Designing a minibinder for an ArsR-type helix-turn-helix protein

The starting design is a 70-residue helical minibinder that lays its first helix across the target, a bacterial HTH arsR-type domain-containing protein.

Target sequence: MNKEMATKVFESLASGIRLDVWRLLVKAGLEGRVAGELASELDIAPNTLSFHLKAMLNTGLLSVEQEGRFLRYRANIPLMLDVIAYLTEECCAGHPEACGVMRAESACSPHVLPAQPCCTKE

Starting design: SEELRQRILEALEDREFNLMNQIDFVEIEIGKNRGEGDEEKDRALRRRLRILMAALADVQYRISIVEAAQ

This is the structural model for those sequences.
Amino acid sequence: MNKEMATKVFESLASGIRLDVWRLLVKAGLEGRVAGELASELDIAPNTLSFHLKAMLNTGLLSVEQEGRFLRYRANIPLMLDVIAYLTEECCAGHPEACGVMRAESACSPHVLPAQPCCTKE
Amino acid sequence: SEELRQRILEALEDREFNLMNQIDFVEIEIGKNRGEGDEEKDRALRRRLRILMAALADVQYRISIVEAAQ
Repeated sequence: MNKEMATKVFESLASGIRLDVWRLLVKAGLEGRVAGELASELDIAPNTLSFHLKAMLNTGLLSVEQEGRFLRYRANIPLMLDVIAYLTEECCAGHPEACGVMRAESACSPHVLPAQPCCTKE
Repeated sequence: SEELRQRILEALEDREFNLMNQIDFVEIEIGKNRGEGDEEKDRALRRRLRILMAALADVQYRISIVEAAQ
């Protein structure tokens, strides 16, 4: 993960529609969703959705698998975790106790996101 | 030329992508309409599906020709 890749990820998510697609696919987990299901859930035109899916595929945020005559989409959750790790790398000027306090006061549950490198007890 | 071949291939692949997504959308709409019993809409959707599937087959054939060409 580097600055250029992280920038492309944020540019791709700078869209209400693409954020909604991302969140739906994260919720779908490993099962993913086909385009018709996404279009129905978001109540948007198929051509509009296809445009956004293509953009997200090009940045690596999504993966796609062909199932017969249709395409099944999944969120690239490892990529997003790499972005989060990049953003929080060397957090708190190397003071783990300061990270611990800020983490404890945040809305980010330890059960949703495993311990970050700067916030681990190790 | 190789530049022209690549532009043709990219256009065909973009059309293939859009057709595959449209087919999936129409299949979902057919399923939804089955619960509503609108026979005229069902007929229109199934006709749309056949047109899309024929277009996809044509695009996939054209891609294979372009990929085999020099």

Along that helix, binder Asp14 forms a salt bridge with target Lys54, and Phe17 rests on a largely hydrophobic patch that includes target Leu53, Leu57, Leu71 and Tyr73. Binder Asn21 and Asp24 supply hydrogen bonds, while Met20, Phe25 and Ile28 pack around them. From the second helix, Met53 reaches target Arg69.

All structures and outcomes here come from computer prediction, with nothing measured at the bench. Each mutant carries replacements in the binder and is compared with the template, the best design so far.

1. What does Asn21Leu, in the first helix, do to the design? Result: a predicted loss. Asn21 packs against target Ala35 and hydrogen-bonds to target Ser50 and Tyr73. Leucine is similar in size but cannot make those bonds, which probably explains why the mutant has no reliable placement on the target.

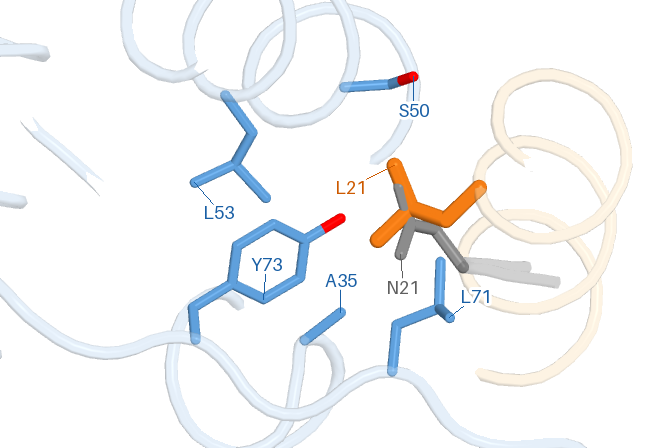
Asn21Leu near target Ala35, Ser50 and Tyr73, with the old side chain gray, the new one orange and target residues blue. Only one of the repeated predictions is pictured each time, with dashes for its possible hydrogen bonds; a bond that most other predictions lack is treated as absent in the text.

2. How does Glu29Met, which removes a negative charge, compare? Result: computed binding is essentially unchanged, and the template stays. Neither side chain keeps a lasting contact with the target. A hydrogen bond appears between binder Gln22 and target Asn47, without evident benefit.

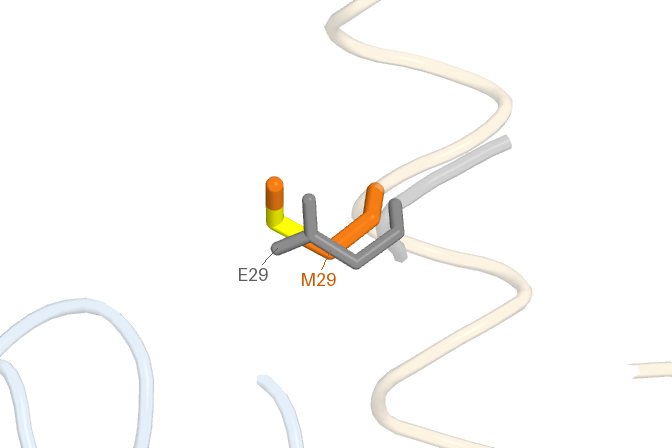
Glu29Met, with no target residue near enough to draw.

3. What happens with Asn18Tyr and Phe25Leu together? Result: the mutant underperforms in silico. Asn18 only grazes target Ser50, whereas Phe25 lies against target Ala39 and Pro46. The binder's position now becomes uncertain, and either added bulk at 18 or the missing ring at 25 could be responsible.

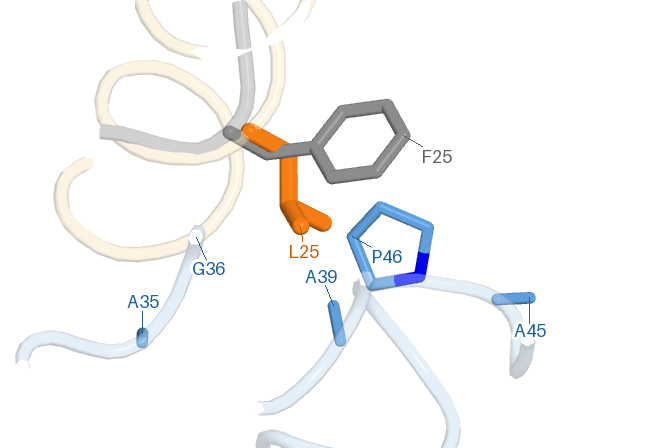
Phe25Leu, overlaid on the template's pose, near target Ala39 and Pro46.

4. How do Met20Phe and Asp24Val fare? Result: computed binding goes down. In the template, flexible Met20 fits against target Gln66 and Leu71, and Asp24 hydrogen-bonds to the backbone of target Ala35 and Gly36. A rigid ring may fit poorly, and valine's side chain cannot hydrogen-bond. Either could explain why no convincing complex emerges.

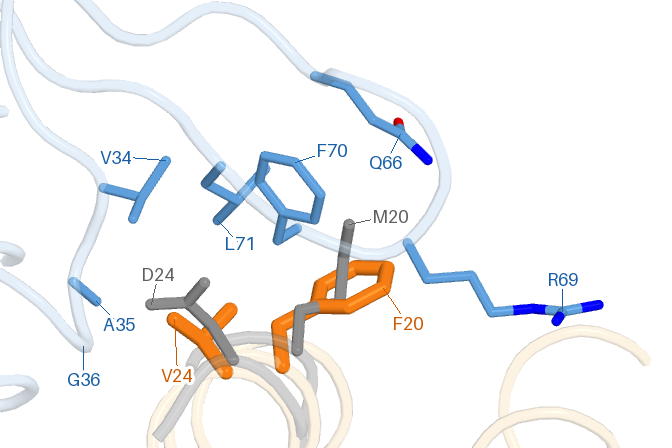
Met20Phe and Asp24Val, overlaid on the template's pose, near target Ala35, Gly36, Gln66 and Leu71.

5. What comes of altering charges with Asp24Asn and Lys32Glu? Result: a predicted loss. Asparagine keeps aspartate's shape without the charge facing the target backbone, while glutamate replaces a lysine that hydrogen-bonds to target Ser40. The mutant cannot be placed with confidence, and the two effects cannot be separated.

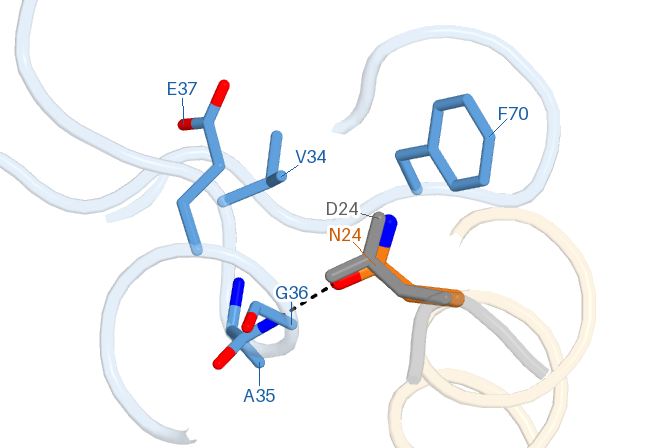
Asp24Asn beside target Val34, Ala35, Gly36 and Phe70.

6. What about Asp24Ser alone? Result: a large predicted gain, and this mutant becomes the template. Serine still sits against target Val34 and Phe70 and keeps the backbone hydrogen bond to Gly36, though not the one to Ala35. Binder Ile23 now meets target Phe70, suggesting that the smaller side chain lets the helix settle more snugly.

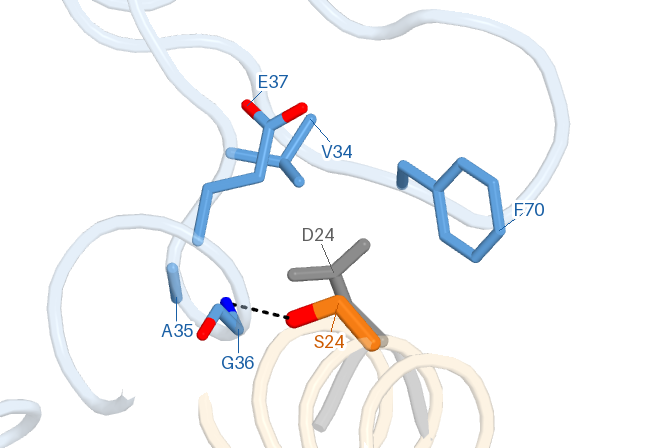
Asp24Ser beside target Val34, Gly36 and Phe70.

7. How does the new template respond to Ser24Thr and Glu27Arg? Result: computed binding goes down sharply, with no dependable docking arrangement. Threonine adds a methyl group where serine fits against target Val34 and Phe70. Arginine puts a positive charge where Glu27 forms a salt bridge with target Arg69. Crowding, repulsion or both may be at work.

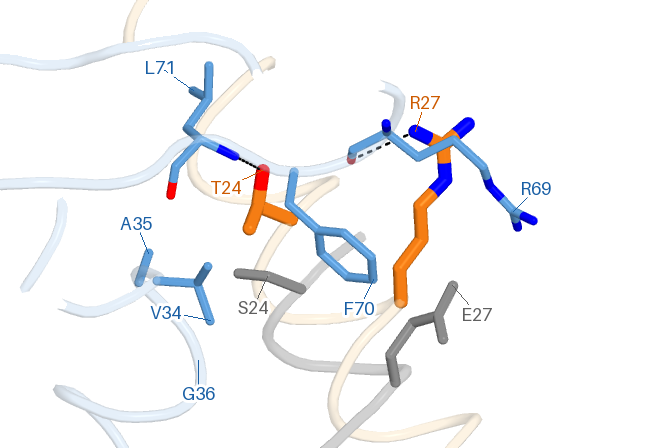
Ser24Thr and Glu27Arg near target Gly36, Arg69 and Phe70.

8. What is the effect of Phe25Tyr with Ile28Leu? Result: a tie in silico, so neither is kept. Tyrosine preserves the ring's packing against target Gly36, Ala39 and Pro46, but gives up Ala35 and Leu49. Leucine only brushes target Gly36 and Glu37, where isoleucine packs, along with nearby Ser40. This stretch seems to tolerate modest reshaping.

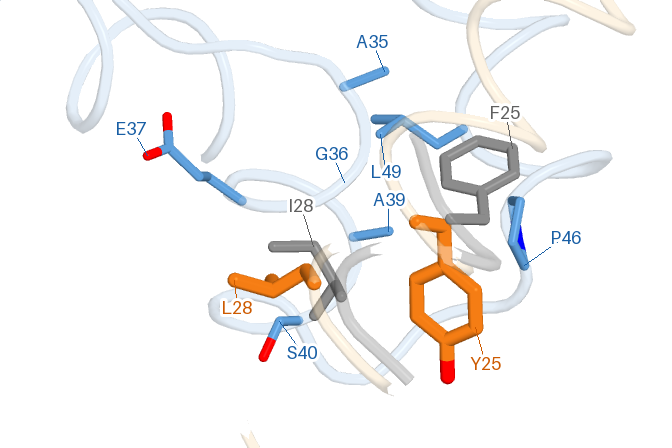
Phe25Tyr and Ile28Leu near target Gly36, Glu37, Ala39 and Pro46.

9. In the second helix, what does Met53Asp do? Result: computed binding holds level, and the template stays. Aspartate lies against target Arg69 as methionine does, and adds a salt bridge to it. The cost of drawing charged groups out of water may offset their attraction.

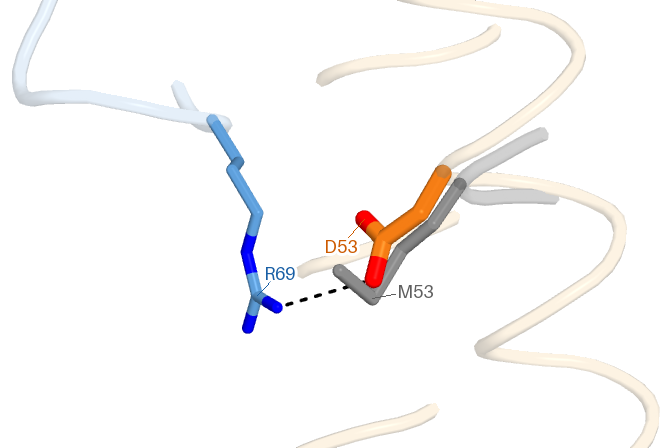
Met53Asp beside target Arg69.

10. One turn along that helix, how does Leu56Ala fare? Result: it underperforms in silico. Leucine leans on target Arg69, whereas alanine makes no persistent contact. Arginine has a hydrocarbon stem beneath its charged tip, and a longer nonpolar side chain may be useful for covering it.

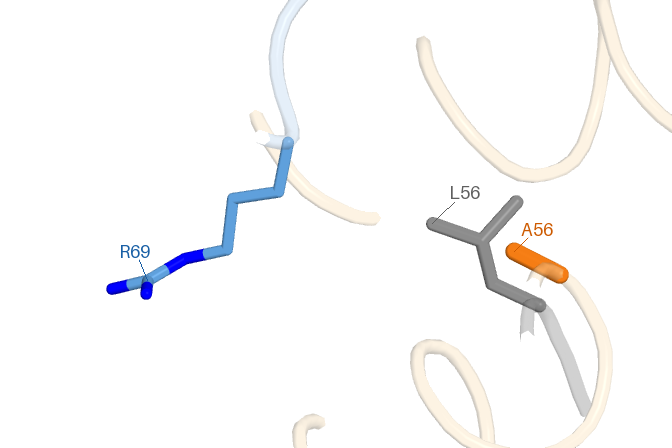
Leu56Ala beside target Arg69.

11. What follows from Phe17Leu plus Phe25Tyr? Result: a predicted loss. Phe17 spans target Ser50, Lys54, Leu57, Leu71 and Tyr73, but leucine reaches only Leu71. New contacts, including a hydrogen bond from binder Asn18 to target Asn47, do not compensate. Tyr25 packs as it does in mutant 8, so suspicion falls on position 17, although that replacement is not tested alone.

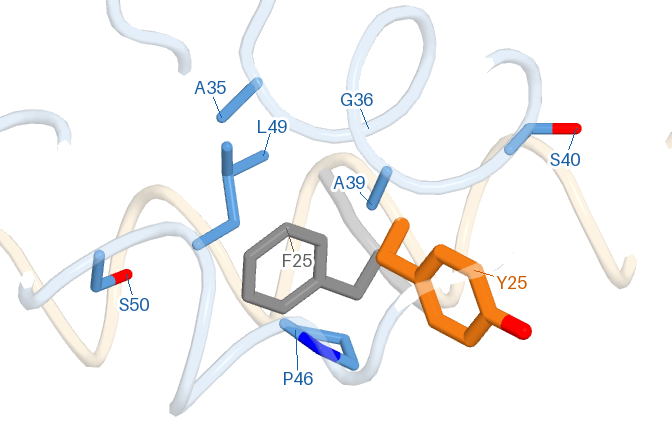
Phe25Tyr near target Gly36, Ala39 and Pro46.

12. What if Phe25Tyr is paired with Met53Asp? Result: the mutant outperforms the template in silico, and both replacements carry forward. Tyr25 keeps a ring against target Gly36, Ala39 and Pro46, and Asp53 adds its salt bridge to target Arg69. The same contacts bring no benefit in mutants 8 and 9, so they do not explain why the combination helps.

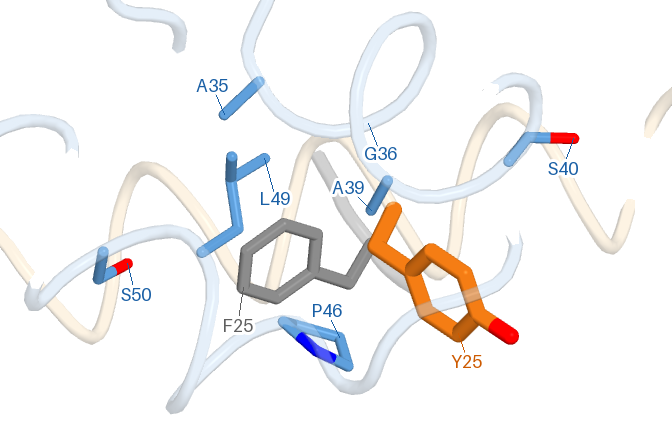
Phe25Tyr among target Gly36, Ala39, Pro46 and Leu49.

13. With Asp53 in place, what does Leu56Asp do? Result: computed binding goes down. Despite its complementary charge, Asp56 loses leucine's contact with target Arg69, and binder Asp53 stops packing against that arginine too. As with alanine, the side chain may be too short and offer too little nonpolar surface.

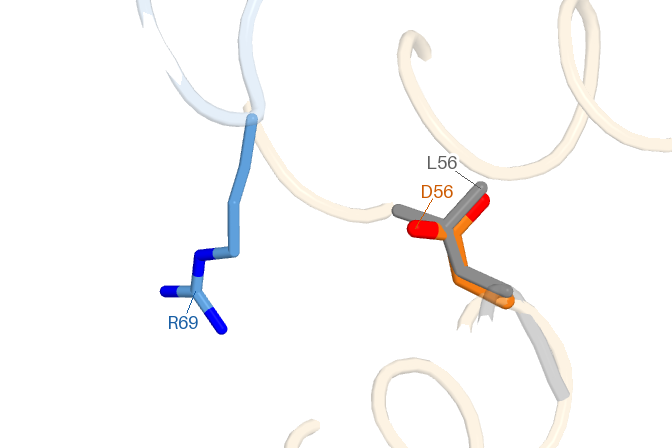
Leu56Asp beside target Arg69.

14. Back in the first helix, how does Ser24Gln compare? Result: a large predicted loss. Glutamine still touches target Val34 and Phe70 but lacks the hydrogen bond to Gly36. Binder Met20, Tyr25 and Asp53 also lose their packing against target Phe70, Gly36 and Arg69, respectively, as though the longer side chain props the interface open.

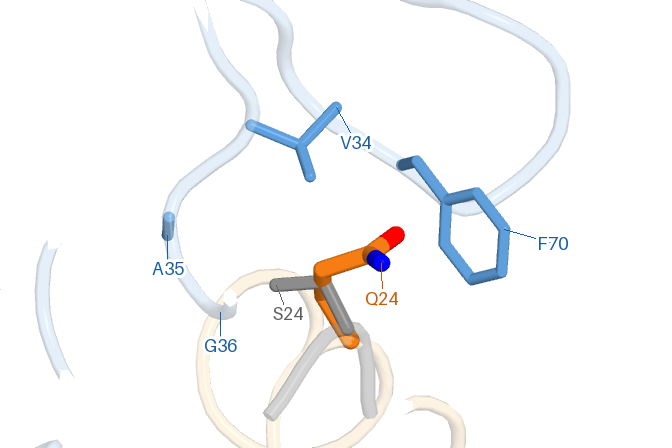
Ser24Gln beside target Val34, Gly36 and Phe70.

15. What do Ser24Phe and Ile28Glu bring? Result: the mutant underperforms badly in silico and finds no well-defined position. Phenylalanine puts a bulky ring where serine bonds to the target backbone. Glutamate brings negative charge to where Ile28 meets target Gly36 and the acidic Glu37. Either could disrupt the fit.

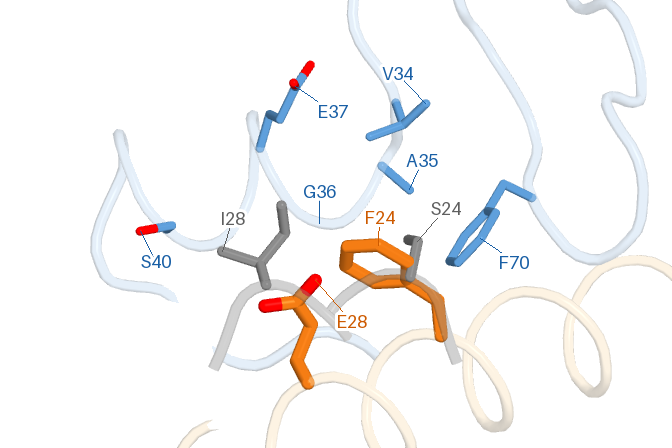
Ser24Phe and Ile28Glu near target Val34, Gly36, Glu37 and Phe70.

16. What happens when Ser24Ala removes just the hydroxyl group? Result: computed binding goes down steeply. Alanine retains the packing against target Val34 and Phe70, but the hydrogen bond to the Gly36 backbone is gone. Small size alone is evidently insufficient, and serine's advantage appears to lie in being both compact and able to make that bond.

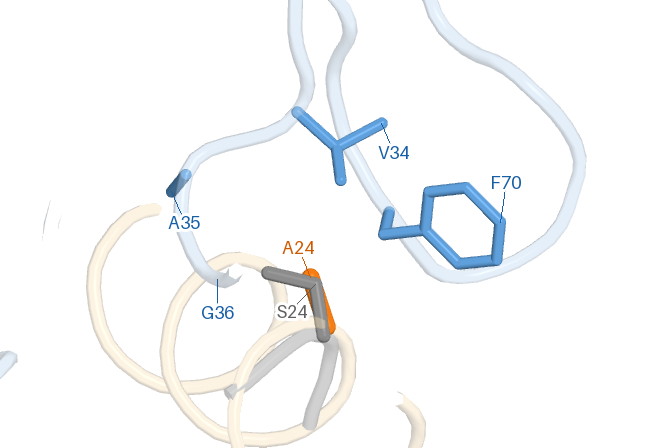
Ser24Ala beside target Val34, Gly36 and Phe70.

17. How do Phe17Met and Glu27Asp perform together? Result: a predicted gain, making this the template. Flexible methionine covers the same target patch as phenylalanine, including Leu53, Leu57, Leu71 and Tyr73, while binder Asp14 and Asn21 gain packing against target Lys54 and Tyr73, respectively. Asp27 stays on target Phe70 but lacks glutamate's salt bridge to Arg69, and binder Leu56 also leaves that arginine. A better fit around position 17 may outweigh these losses, but neither replacement can be credited alone.

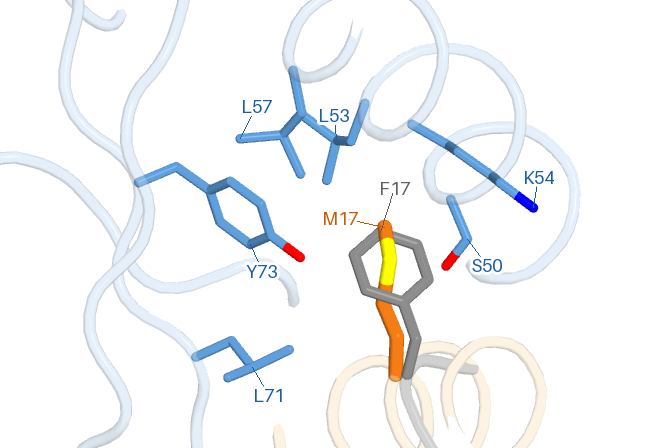
Phe17Met among target Leu53, Lys54, Leu57, Leu71 and Tyr73.

18. What is the outcome of Asn21Ser with Glu29Arg? Result: a large predicted loss. Serine keeps the hydrogen bond to target Ser50 but loses Ala35 and all contact with Tyr73. Glu29 only skims target Ser40 and Arg29 has no stable partner, while binder Tyr25 picks up packing against Ser40. Shortening residue 21 is the likelier cause, given that position's sensitivity in mutant 1.

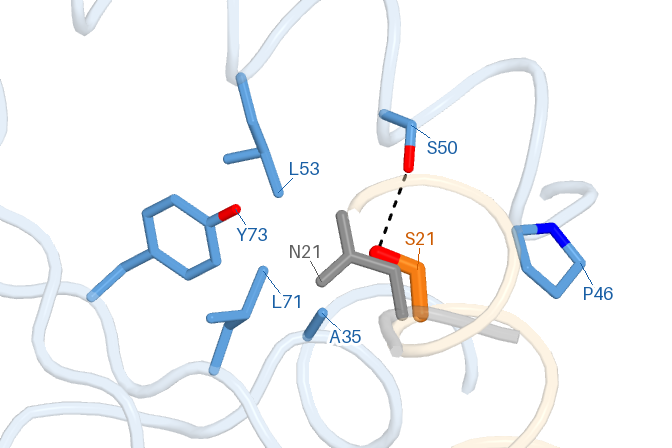
Asn21Ser near target Ala35, Ser50 and Tyr73.

19. How do Ser24Lys and Tyr25His fare? Result: the pair underperforms by a wide margin in silico, leaving the binder's placement unresolved. Long, charged lysine probably cannot mimic serine's close approach to target Gly36. Histidine offers target Ala39 and Pro46 a smaller, more polar ring than tyrosine, which may also contribute.

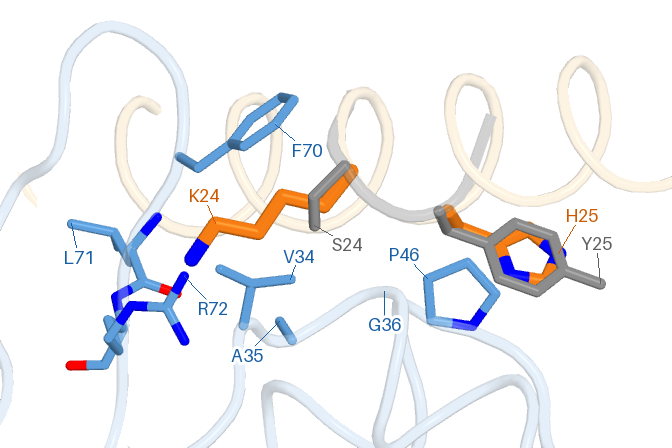
Ser24Lys and Tyr25His, overlaid on the template's pose, near target Val34, Gly36, Pro46 and Phe70.

The best design is mutant 17, which carries Phe17Met, Asp24Ser, Phe25Tyr, Glu27Asp and Met53Asp. It far outperforms the starting design in silico, and its interface is predicted with confidence.

Final design: SEELRQRILEALEDREMNLMNQISYVDIEIGKNRGEGDEEKDRALRRRLRILDAALADVQYRISIVEAAQ

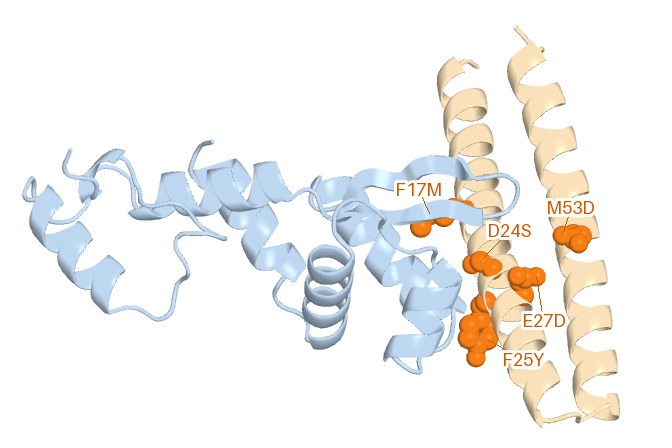
The final complex, with the target pale blue, the binder pale orange and side chains that differ from the start as orange spheres.

The predictions favor an interface carried by one face of the binder's first helix, centered on positions 17, 21 and 24. The clearest preference is for serine at 24, small enough to fit against target Val34 and Phe70 while hydrogen-bonding to the Gly36 backbone. At binder position 21, they favor asparagine, which reaches both Ser50 and Tyr73 on the target. Position 17 suits methionine or phenylalanine, each able to span the hydrophobic patch around target Leu57 and Leu71. Position 25 suits tyrosine or phenylalanine against target Ala39 and Pro46.

Around this core, the favored designs keep nonpolar residues at binder positions 20 and 28, an acidic residue at 27 and leucine at 56, even though that leucine no longer packs against the target in the final model. Aspartate at 53 pairs with target Arg69, but shows a predicted gain only alongside binder Tyr25. The predictions argue against enlarging residue 24 or reducing it to alanine, giving up the hydrogen bonds of residue 21, and shortening residue 56. Less certainly, because these replacements come only in pairs, they also disfavor leucine at 17 or 25 and a positive charge at 27.